Designing a minibinder against the Bacillales manganese transport regulator

The binder covers a helical surface of the manganese transport regulator from Bacillales, where glutamates, aspartates and lysines lie among nonpolar side chains. The binder itself is a helical miniprotein of 93 residues.

Target sequence: MPTPSMEDYLEKIYLSIQQKGYARSVDIASSLNVLPSSVTKMMQKLDEEGFGIYEKYRGFVLTDKGTAIAKKLVEKHEMLEDFLKMIGVQDKNIYEEVEKLEHYISKETSLCLSTLIDFFEENPSVRKQYLQFRNKKM

Starting binder sequence: SPPTLQDVLRQYEKVAKGHSVYLKKREARKTLNEVAERLSPQGQAELREAASALTAAVLKARANEKQPGAAEENKADMDKALRNLRAVIREYQ

Computed backbone of the complex, before any changes:
């Protein structure tokens, strides 16, 4: 099981490859606000754990194992953003809070939250009642 | 151009393939909502019910994917739900 720090790297590396076709250490460092040397060290650890590998022409890429984990992390990230928006958290706070939460939300909790989102989307009058209730308490 | 019933089907077929289920479900629901507004109340109800049954079958498959023997039952459930959705779409196109 990757650590929370390793999960951050897996997610950012995956997104970089999806968007640009490659994952350069400088780009990952900028996105995580860390030094490029820290990225290189973590990429070596990801390689050792079987999540990534250096290829001669493509640079650092994810293995099937690393890619499967990264896809689930991206999906959890988007679900948690939608959840926080749904319950009324201000947009400016959402990204940072999701980054803190996503490492500790279990698969079970993620499925439950996804189902709750479905319920509100399929029952907009219930969602409106909830938001009215929350606004009265705050 | 507005989305069609065939667009709904295509997107829910992607949901049934099982990768990035949350993101694909979110996209499919947006398309379904737009198309459903153009159907009769009965057509809208039938389309929403069939789509909901498909997503329920997919989520159940995700929840029990590590259980021994679940894969064949999960596939059968998802295939049945997808056939039902196709039938509803055919009825109202």
């Amino acid at each position: 099981m990757p650590t929370p720090s390793m999960e951050d790297y897996l997610e950012k590396i995956y997104l970089s490859i999806q968007q640009k076709g490659y994952a350069r250490s400088v780009d990952i460092a900028s996105s995580l606000n860390v030094l490029p040397s820290s990225v290189t060290k973590m990429m070596q650890k990801l390689d050792e754990e079987g999540f990534g590998i250096y290829e001669k022409y493509r640079g650092f890429v994810l293995t099937d194992k690393g890619t499967a984990i990264a896809k689930k992390l991206v999906e959890k990230h988007e679900m948690l953003e939608d959840f926080l928006k749904m319950i009324g958290v201000q947009d400016k706070n959402i990204y940072e809070e999701v980054e803190k939460l996503e490492h500790y939300i279990s698969k079970e909790t993620s499925l439950c939250l996804s189902t709750l989102i479905d319920f509100f989307e399929e029952n907009p009058s219930v969602r409106k009642q909830y938001l009215q209730f929350r606004n009265k308490k705050m | 151009s507005p989305p069609t019933l065939q667009d709904v089907l295509r997107q829910y077929e992607k949901v049934a393939k099982g990768h990035s289920v949350y993101l694909k479900k979110r996209e499919a629901r947006k398309t379904l909502n737009e198309v459903a507004e153009r159907l009769s109340p009965q057509g809208q109800a039938e389309l929403r019910e069939a789509a909901s049954a498909l997503t329920a079958a997919v989520l159940k498959a995700r929840a029990n994917e590590k259980q021994p023997g679940a894969a064949e039952e999960n596939k059968a459930d998802m295939d049945k739900a997808l056939r039902n959705l196709r039938a509803v779409i055919r009825e109202y196109q």

All structures and binding outcomes here come from computation, not from measurement. Each mutant carries one edit to the binder and is compared with the parent sequence, meaning the best design up to that point.

Problem 1. Lys25Glu reverses a charge in the binder's second helix. What happens to predicted affinity? Solution. It decreases sharply. In the parent sequence, Lys25 hydrogen-bonds to target Ser114 and lies against target Asp118, forming a salt bridge. The mutant cannot be placed reliably on the target. Glutamate probably replaces the attraction to Asp118 with repulsion.

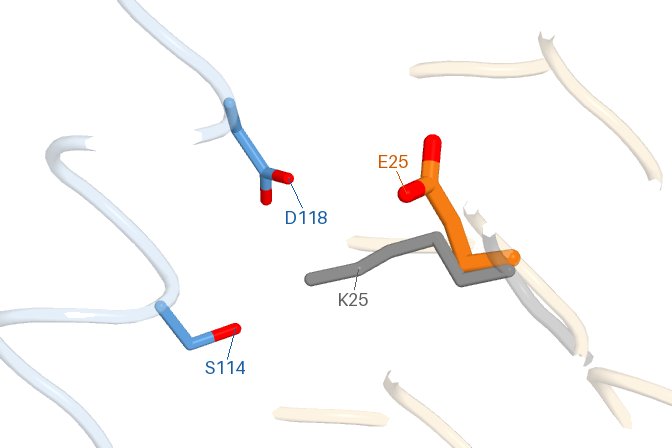
Lys25Glu is overlaid on the parent pose near target Ser114 and Asp118, with the old side chain gray, the new one orange and target residues blue. The close-ups each come from a single predicted structure, whose polar contacts are dashed; some don't hold up in repeat predictions, and the text doesn't count them.

Problem 2. How does Tyr22Trp, which enlarges an aromatic ring in the second helix, fare? Solution. It is expected to hurt greatly. Tyr22 rests against target Glu75, Met79, Asp82 and Ile117, with a hydrogen bond to Asp82 and a backbone hydrogen bond to Glu75. With tryptophan, no dependable complex emerges. The larger ring lacks tyrosine's hydroxyl and may not fit the same space.

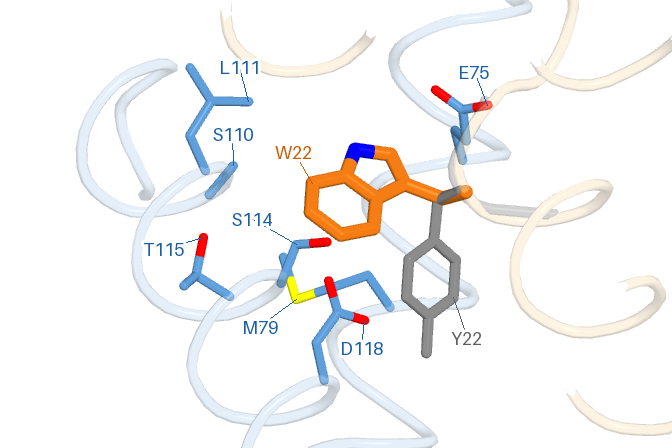
Tyr22Trp is overlaid on the parent pose among target Glu75, Met79, Leu111, Ser114 and Asp118.

Problem 3. Lys25Gly removes a side chain from the second helix. What follows? Solution. Predicted affinity falls steeply, and the binder's position becomes uncertain. Glycine has nothing with which to reach target Ser114 and Asp118, and it may also loosen the helix. Since it adds no negative charge, the result suggests that losing lysine is costly even without repulsion.

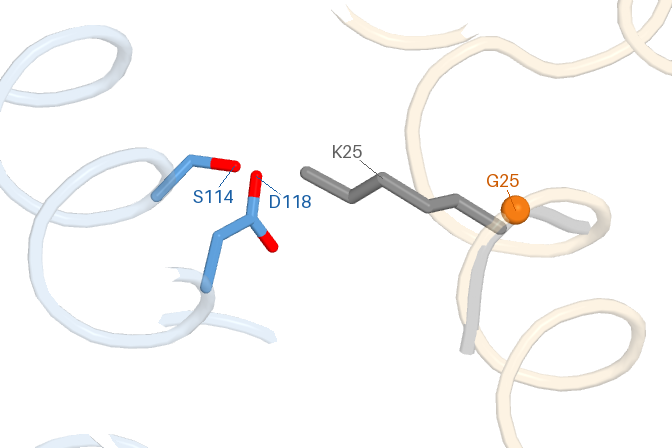
Lys25Gly is overlaid on the parent pose beside target Ser114 and Asp118.

Problem 4. What is the effect of Glu65Asn, in the loop after the third helix? Solution. A large decrease in affinity is predicted. Glu65 forms a salt bridge with target Lys107, whereas the mutant has no trustworthy bound arrangement. Asparagine is shorter and neutral, so the loss of that charge pair is the likely cause.

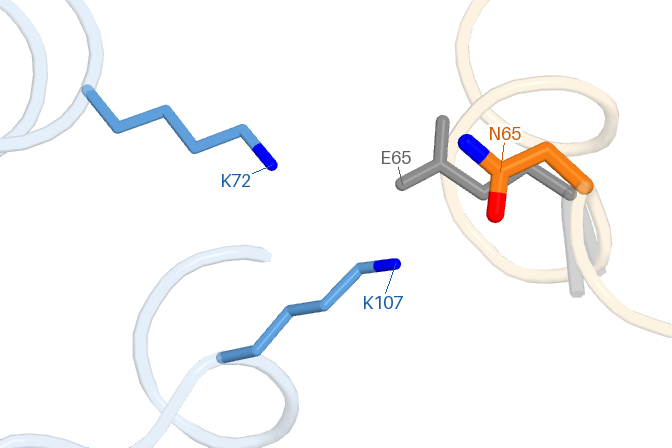
Glu65Asn is overlaid on the parent pose near target Lys72 and Lys107.

Problem 5. Ser20Asn puts a larger polar residue in the loop just before the second helix. Does it help or hurt? Solution. It is expected to hurt badly. Ser20 makes a backbone hydrogen bond with target Glu75, and with asparagine the docking is unreliable. A backbone bond needs no particular side chain, so the contacts alone do not explain the loss.

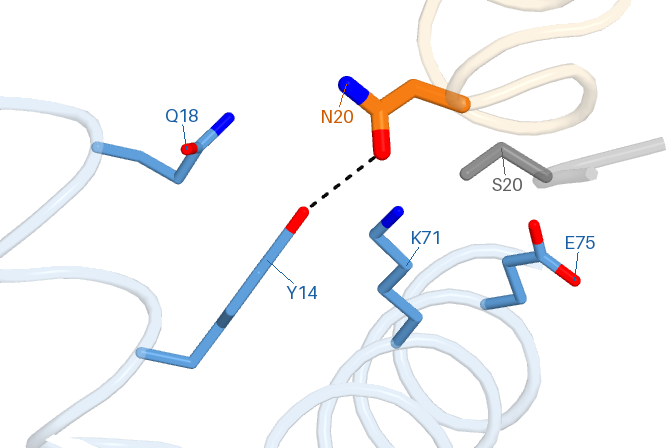
Ser20Asn is shown with target Tyr14, Gln18, Lys71 and Glu75.

Problem 6. What about a nonpolar residue at the same position, Ser20Leu? Solution. Predicted affinity increases, and this mutant becomes the parent sequence. In place of serine's backbone hydrogen bond, Leu20 nestles against target Lys71 and Glu75. Both carry their charges at the ends of hydrocarbon segments, which plausibly suit leucine better than serine or asparagine.

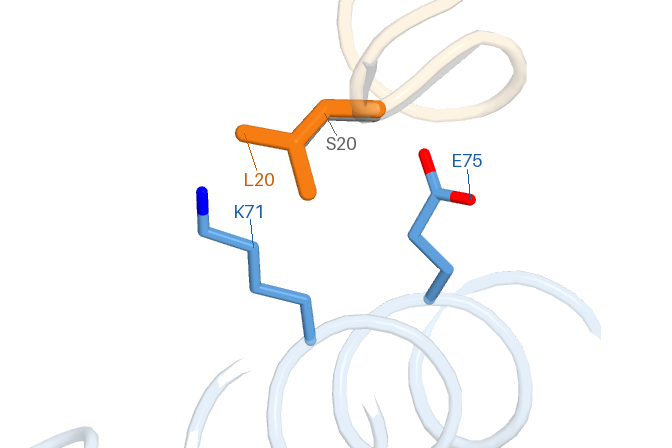
Ser20Leu is shown beside target Lys71 and Glu75.

Problem 7. Tyr22Val trades a ring in the second helix for a small branched side chain. What is the result? Solution. Predicted affinity drops far below that of the parent sequence, and no clear binding mode remains. Valine is probably too short to span tyrosine's patch of target Glu75, Met79, Asp82 and Ile117. Its side chain also cannot hydrogen-bond to Asp82.

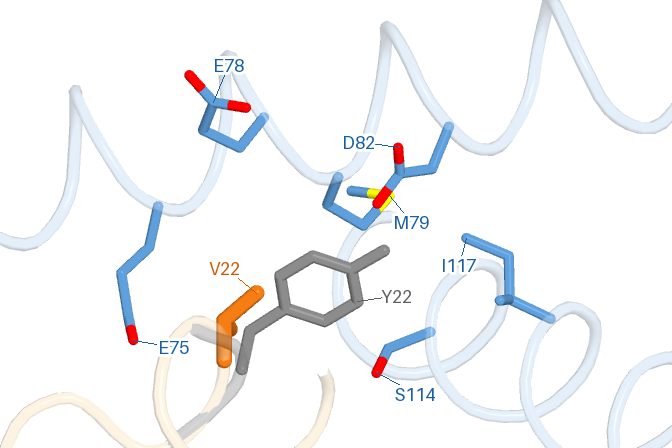
Tyr22Val is overlaid on the parent pose among target Glu75, Glu78, Met79, Asp82, Ser114 and Ile117.

Problem 8. How does the design respond to Ala63Tyr, near the end of the third helix? Solution. The edit is expected to hurt severely. Ala63 only grazes target Leu111, and the tyrosine mutant cannot be positioned with any certainty. A light contact need not mean spare room, and the bulky ring may crowd this part of the interface.

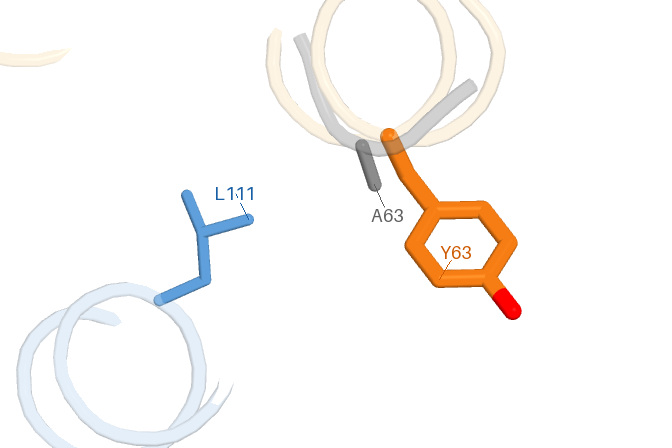
Ala63Tyr is overlaid on the parent pose next to target Leu111.

Problem 9. Ala56Ser adds a hydroxyl to the third helix. What does that do? Solution. Predicted affinity is essentially unchanged, and the parent sequence keeps alanine. Neither residue makes a lasting contact with the target, so the hydroxyl appears to have no partner there and little to disturb.

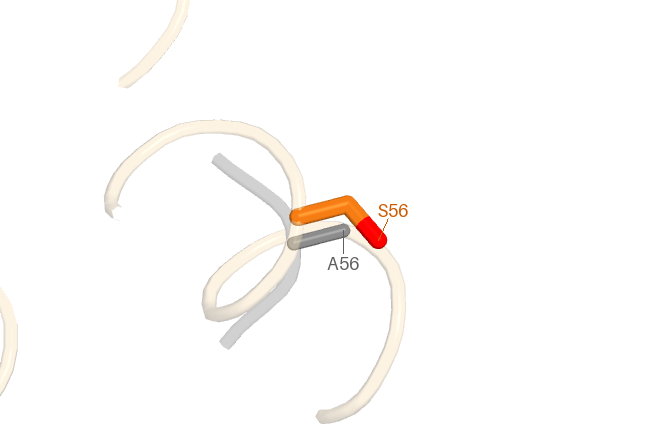
Ala56Ser is shown with no target residue close enough to draw.

Problem 10. Arg48Lys exchanges one basic residue for another in the third helix. How does the mutant compare? Solution. It is predicted to bind about as well as the parent sequence and is not carried forward. Neither side chain steadily engages the target, and the charge is conserved, which probably accounts for the neutral result.

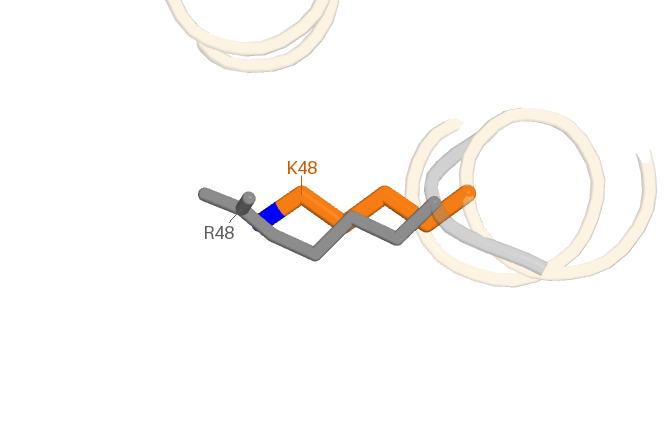
Arg48Lys is shown with no target residue near enough to include.

Problem 11. What comes of Ser52His, also in the third helix? Solution. Predicted affinity decreases greatly. Ser52 hydrogen-bonds to target Glu122, while the mutant's placement is doubtful. Histidine can form hydrogen bonds too, but its ring may be too large to do so where serine's small hydroxyl fits.

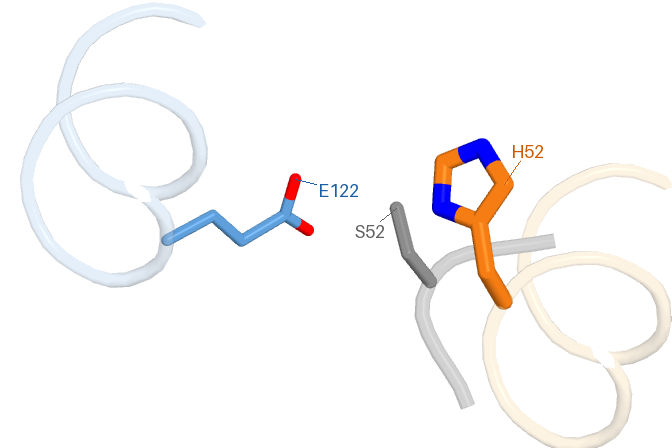
Ser52His is shown beside target Glu122.

Problem 12. Lys25Glu is now made in a parent sequence that carries Leu20. How does it fare in this setting? Solution. It is expected to hurt. The parent's Lys25 still engages target Ser114 and Asp118, and the mutant again yields no reliable complex. Leucine's packing apparently cannot make up for an acid facing Asp118.

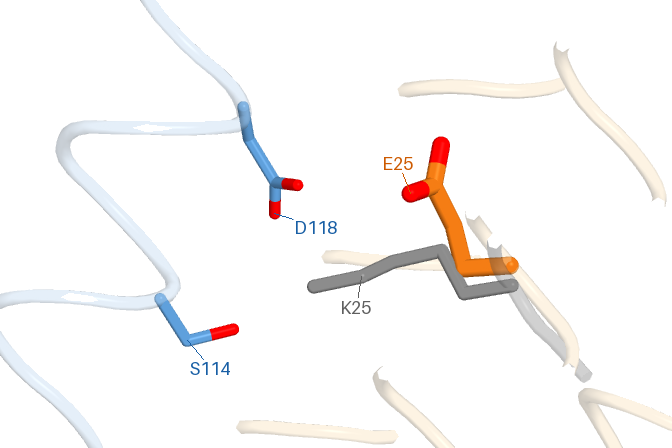
Lys25Glu is overlaid on the parent pose with target Ser114 and Asp118.

Problem 13. Does Arg29Val, farther along the second helix, raise or lower predicted affinity? Solution. It lowers it by a wide margin. Arg29 lies along target Asp118 and Glu121 and forms a salt bridge with Asp118. The valine mutant has no well-defined place on the target, probably because it lacks both the reach and the charge to serve this acidic patch.

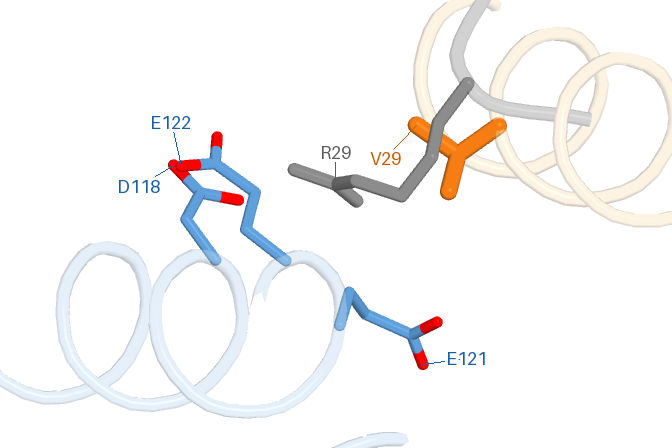
Arg29Val is shown with target Asp118, Glu121 and Glu122.

Problem 14. His19Asp places an acid in the loop before the second helix. What is the outcome? Solution. The edit is expected to help, and it joins Leu20 in the parent sequence. His19 has no persistent target contact, but Asp19 leans on target Lys71 and forms a salt bridge with it, the likely source of the gain. Binder Arg62 also regains a backbone hydrogen bond to target Lys107 that is present in the starting design.

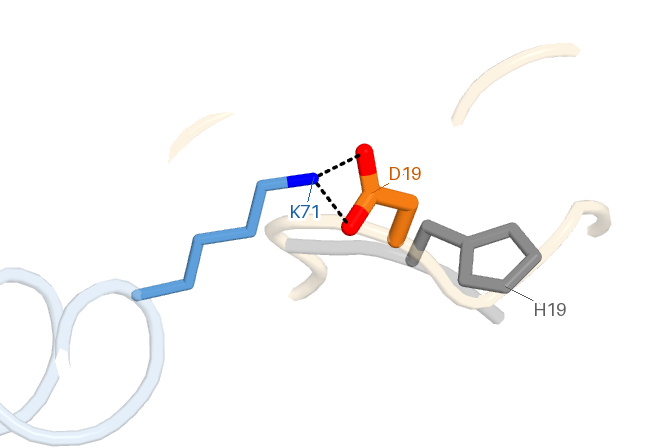
His19Asp is shown beside target Lys71.

Problem 15. What happens with Lys25His, which puts a polar ring in the second helix? Solution. Predicted affinity decreases sharply. His25 still touches target Asp118 and hydrogen-bonds to it, but the salt bridge and the bond to target Ser114 are gone. Elsewhere, binder Arg26 gains packing against target Asp82, while binder Arg29 loses its packing against Asp118 and binder Glu65 loses its salt bridge to target Lys107. Shorter and mostly neutral, histidine seems a poor substitute for lysine, with effects that spread across the interface.

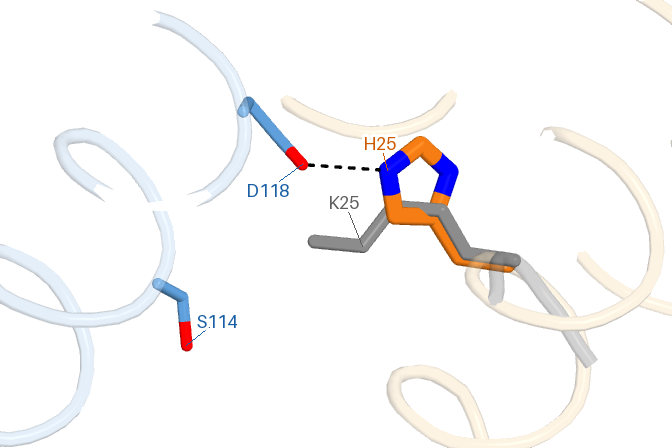
Lys25His is shown with target Ser114 and Asp118.

Problem 16. Tyr22Met swaps the aromatic ring for a flexible nonpolar chain. How does it do? Solution. It is expected to hurt a great deal. In this parent sequence, Tyr22 contacts target Glu75, Glu78, Met79 and Asp82 and hydrogen-bonds to Asp82. The mutant gives no convincing bound structure, which suggests that nonpolar bulk alone is not enough here.

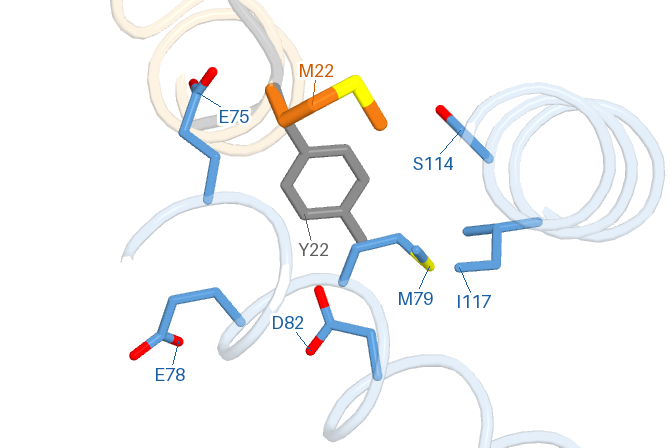
Tyr22Met is overlaid on the parent pose among target Glu75, Glu78, Met79, Asp82, Ser114 and Ile117.

Problem 17. Glu91Lys reverses a charge in the fourth helix. What is its effect? Solution. Predicted affinity rises, and Lys91 is carried forward with Asp19 and Leu20. Neither glutamate nor lysine steadily touches the target here, so the contacts do not explain the gain. One possibility is that a more positive binder better complements a largely acidic site.

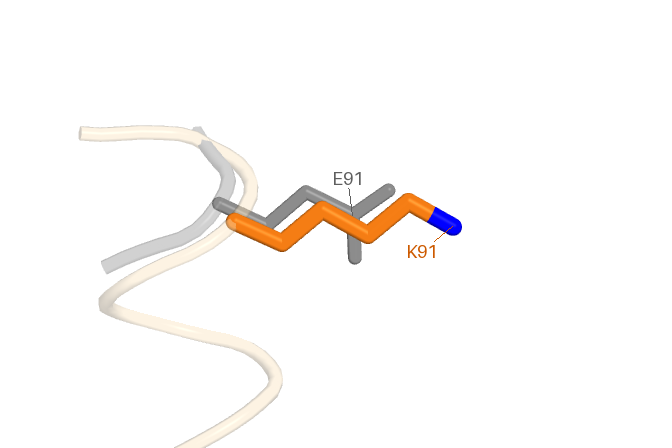
Glu91Lys is shown with no target residue close enough to draw.

Problem 18. How does Tyr22His, with its smaller and more polar ring, compare with the parent sequence? Solution. Its predicted affinity is far lower. Tyr22 here sits against target Glu75, Glu78, Met79 and Ile117 and hydrogen-bonds to target Asp82, whereas histidine leaves the binding mode unresolved. Taken with tryptophan, valine and methionine, this suggests that the site needs tyrosine's particular combination of shape and hydroxyl.

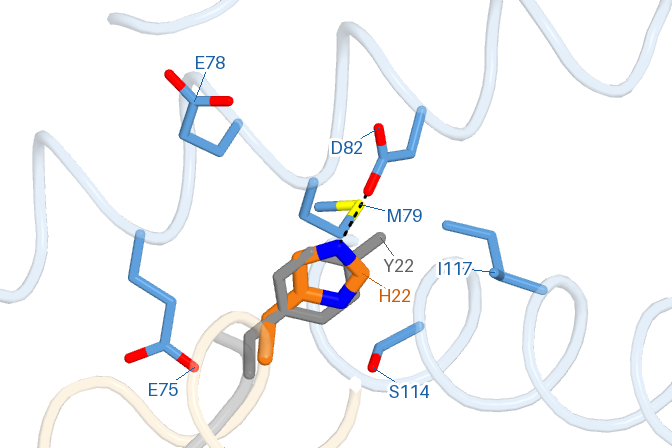
Tyr22His is shown among target Glu75, Glu78, Met79, Asp82, Ser114 and Ile117.

Problem 19. Lys66Asp reverses a charge in the loop after the third helix. Does it help or hurt? Solution. It is expected to help, and the edit is kept. Lys66 has no stable partner on the target, but Asp66 forms a salt bridge with target Lys107, alongside binder Glu65. Binder Arg62 also gains a salt bridge to target Glu75, while binder Leu23 loses its packing and backbone hydrogen bond with that residue. The new charge pairs presumably outweigh those losses.

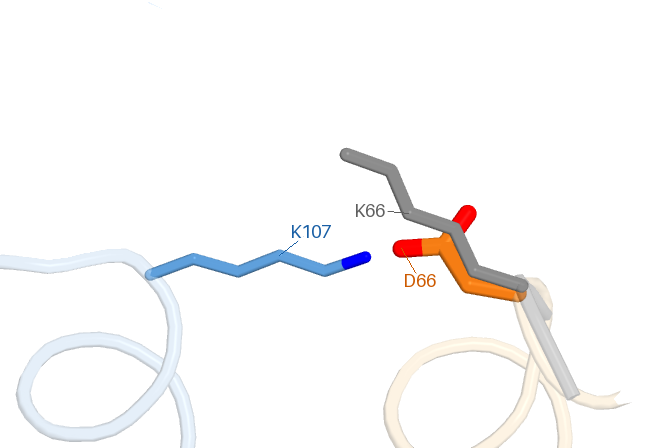
Lys66Asp is shown beside target Lys107.

The best design overall carries His19Asp, Ser20Leu, Lys66Asp and Glu91Lys. Its predicted affinity is far higher than that of the starting design, and its interface is modelled with confidence.

Final binder sequence: SPPTLQDVLRQYEKVAKGDLVYLKKREARKTLNEVAERLSPQGQAELREAASALTAAVLKARANEDQPGAAEENKADMDKALRNLRAVIRKYQ

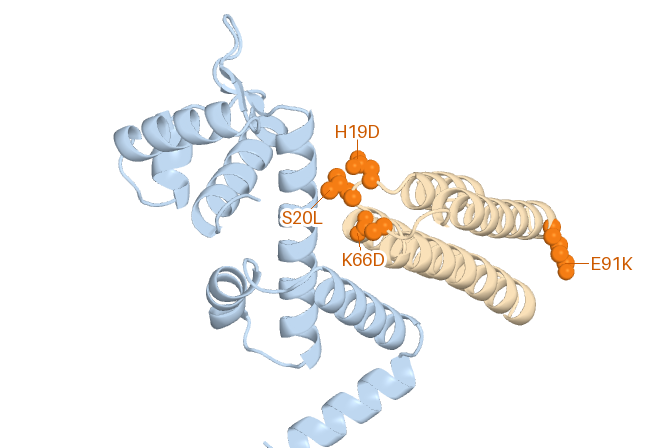
The whole final complex is shown with the target pale blue, the binder pale orange and the side chains that differ from the start as orange spheres.

The predictions favor a binder whose second helix carries the center of the interface. Position 22 calls for tyrosine, which lies against target Met79, Ile117 and nearby acids and hydrogen-bonds to target Asp82. Around it, long basic side chains suit the acidic surface: binder Lys25 and Arg29 pair with target Asp118, and binder Arg26, which no mutant tests, pairs with target Glu78 and Asp82.

In the binder's loops, the favored charge is the opposite. Asp19 meets target Lys71, with nonpolar Leu20 resting on the same lysine, while Glu65 and Asp66 meet target Lys107. On the third helix, small residues are preferred at positions 52 and 63, near target Glu122 and Leu111 respectively. Lysine is favored over glutamate at binder position 91, though it makes no steady contact.

The predictions argue against replacing binder Tyr22, removing the positive charge at 25 or 29, putting asparagine at 20 or 65, and introducing bulky rings at 52 or 63.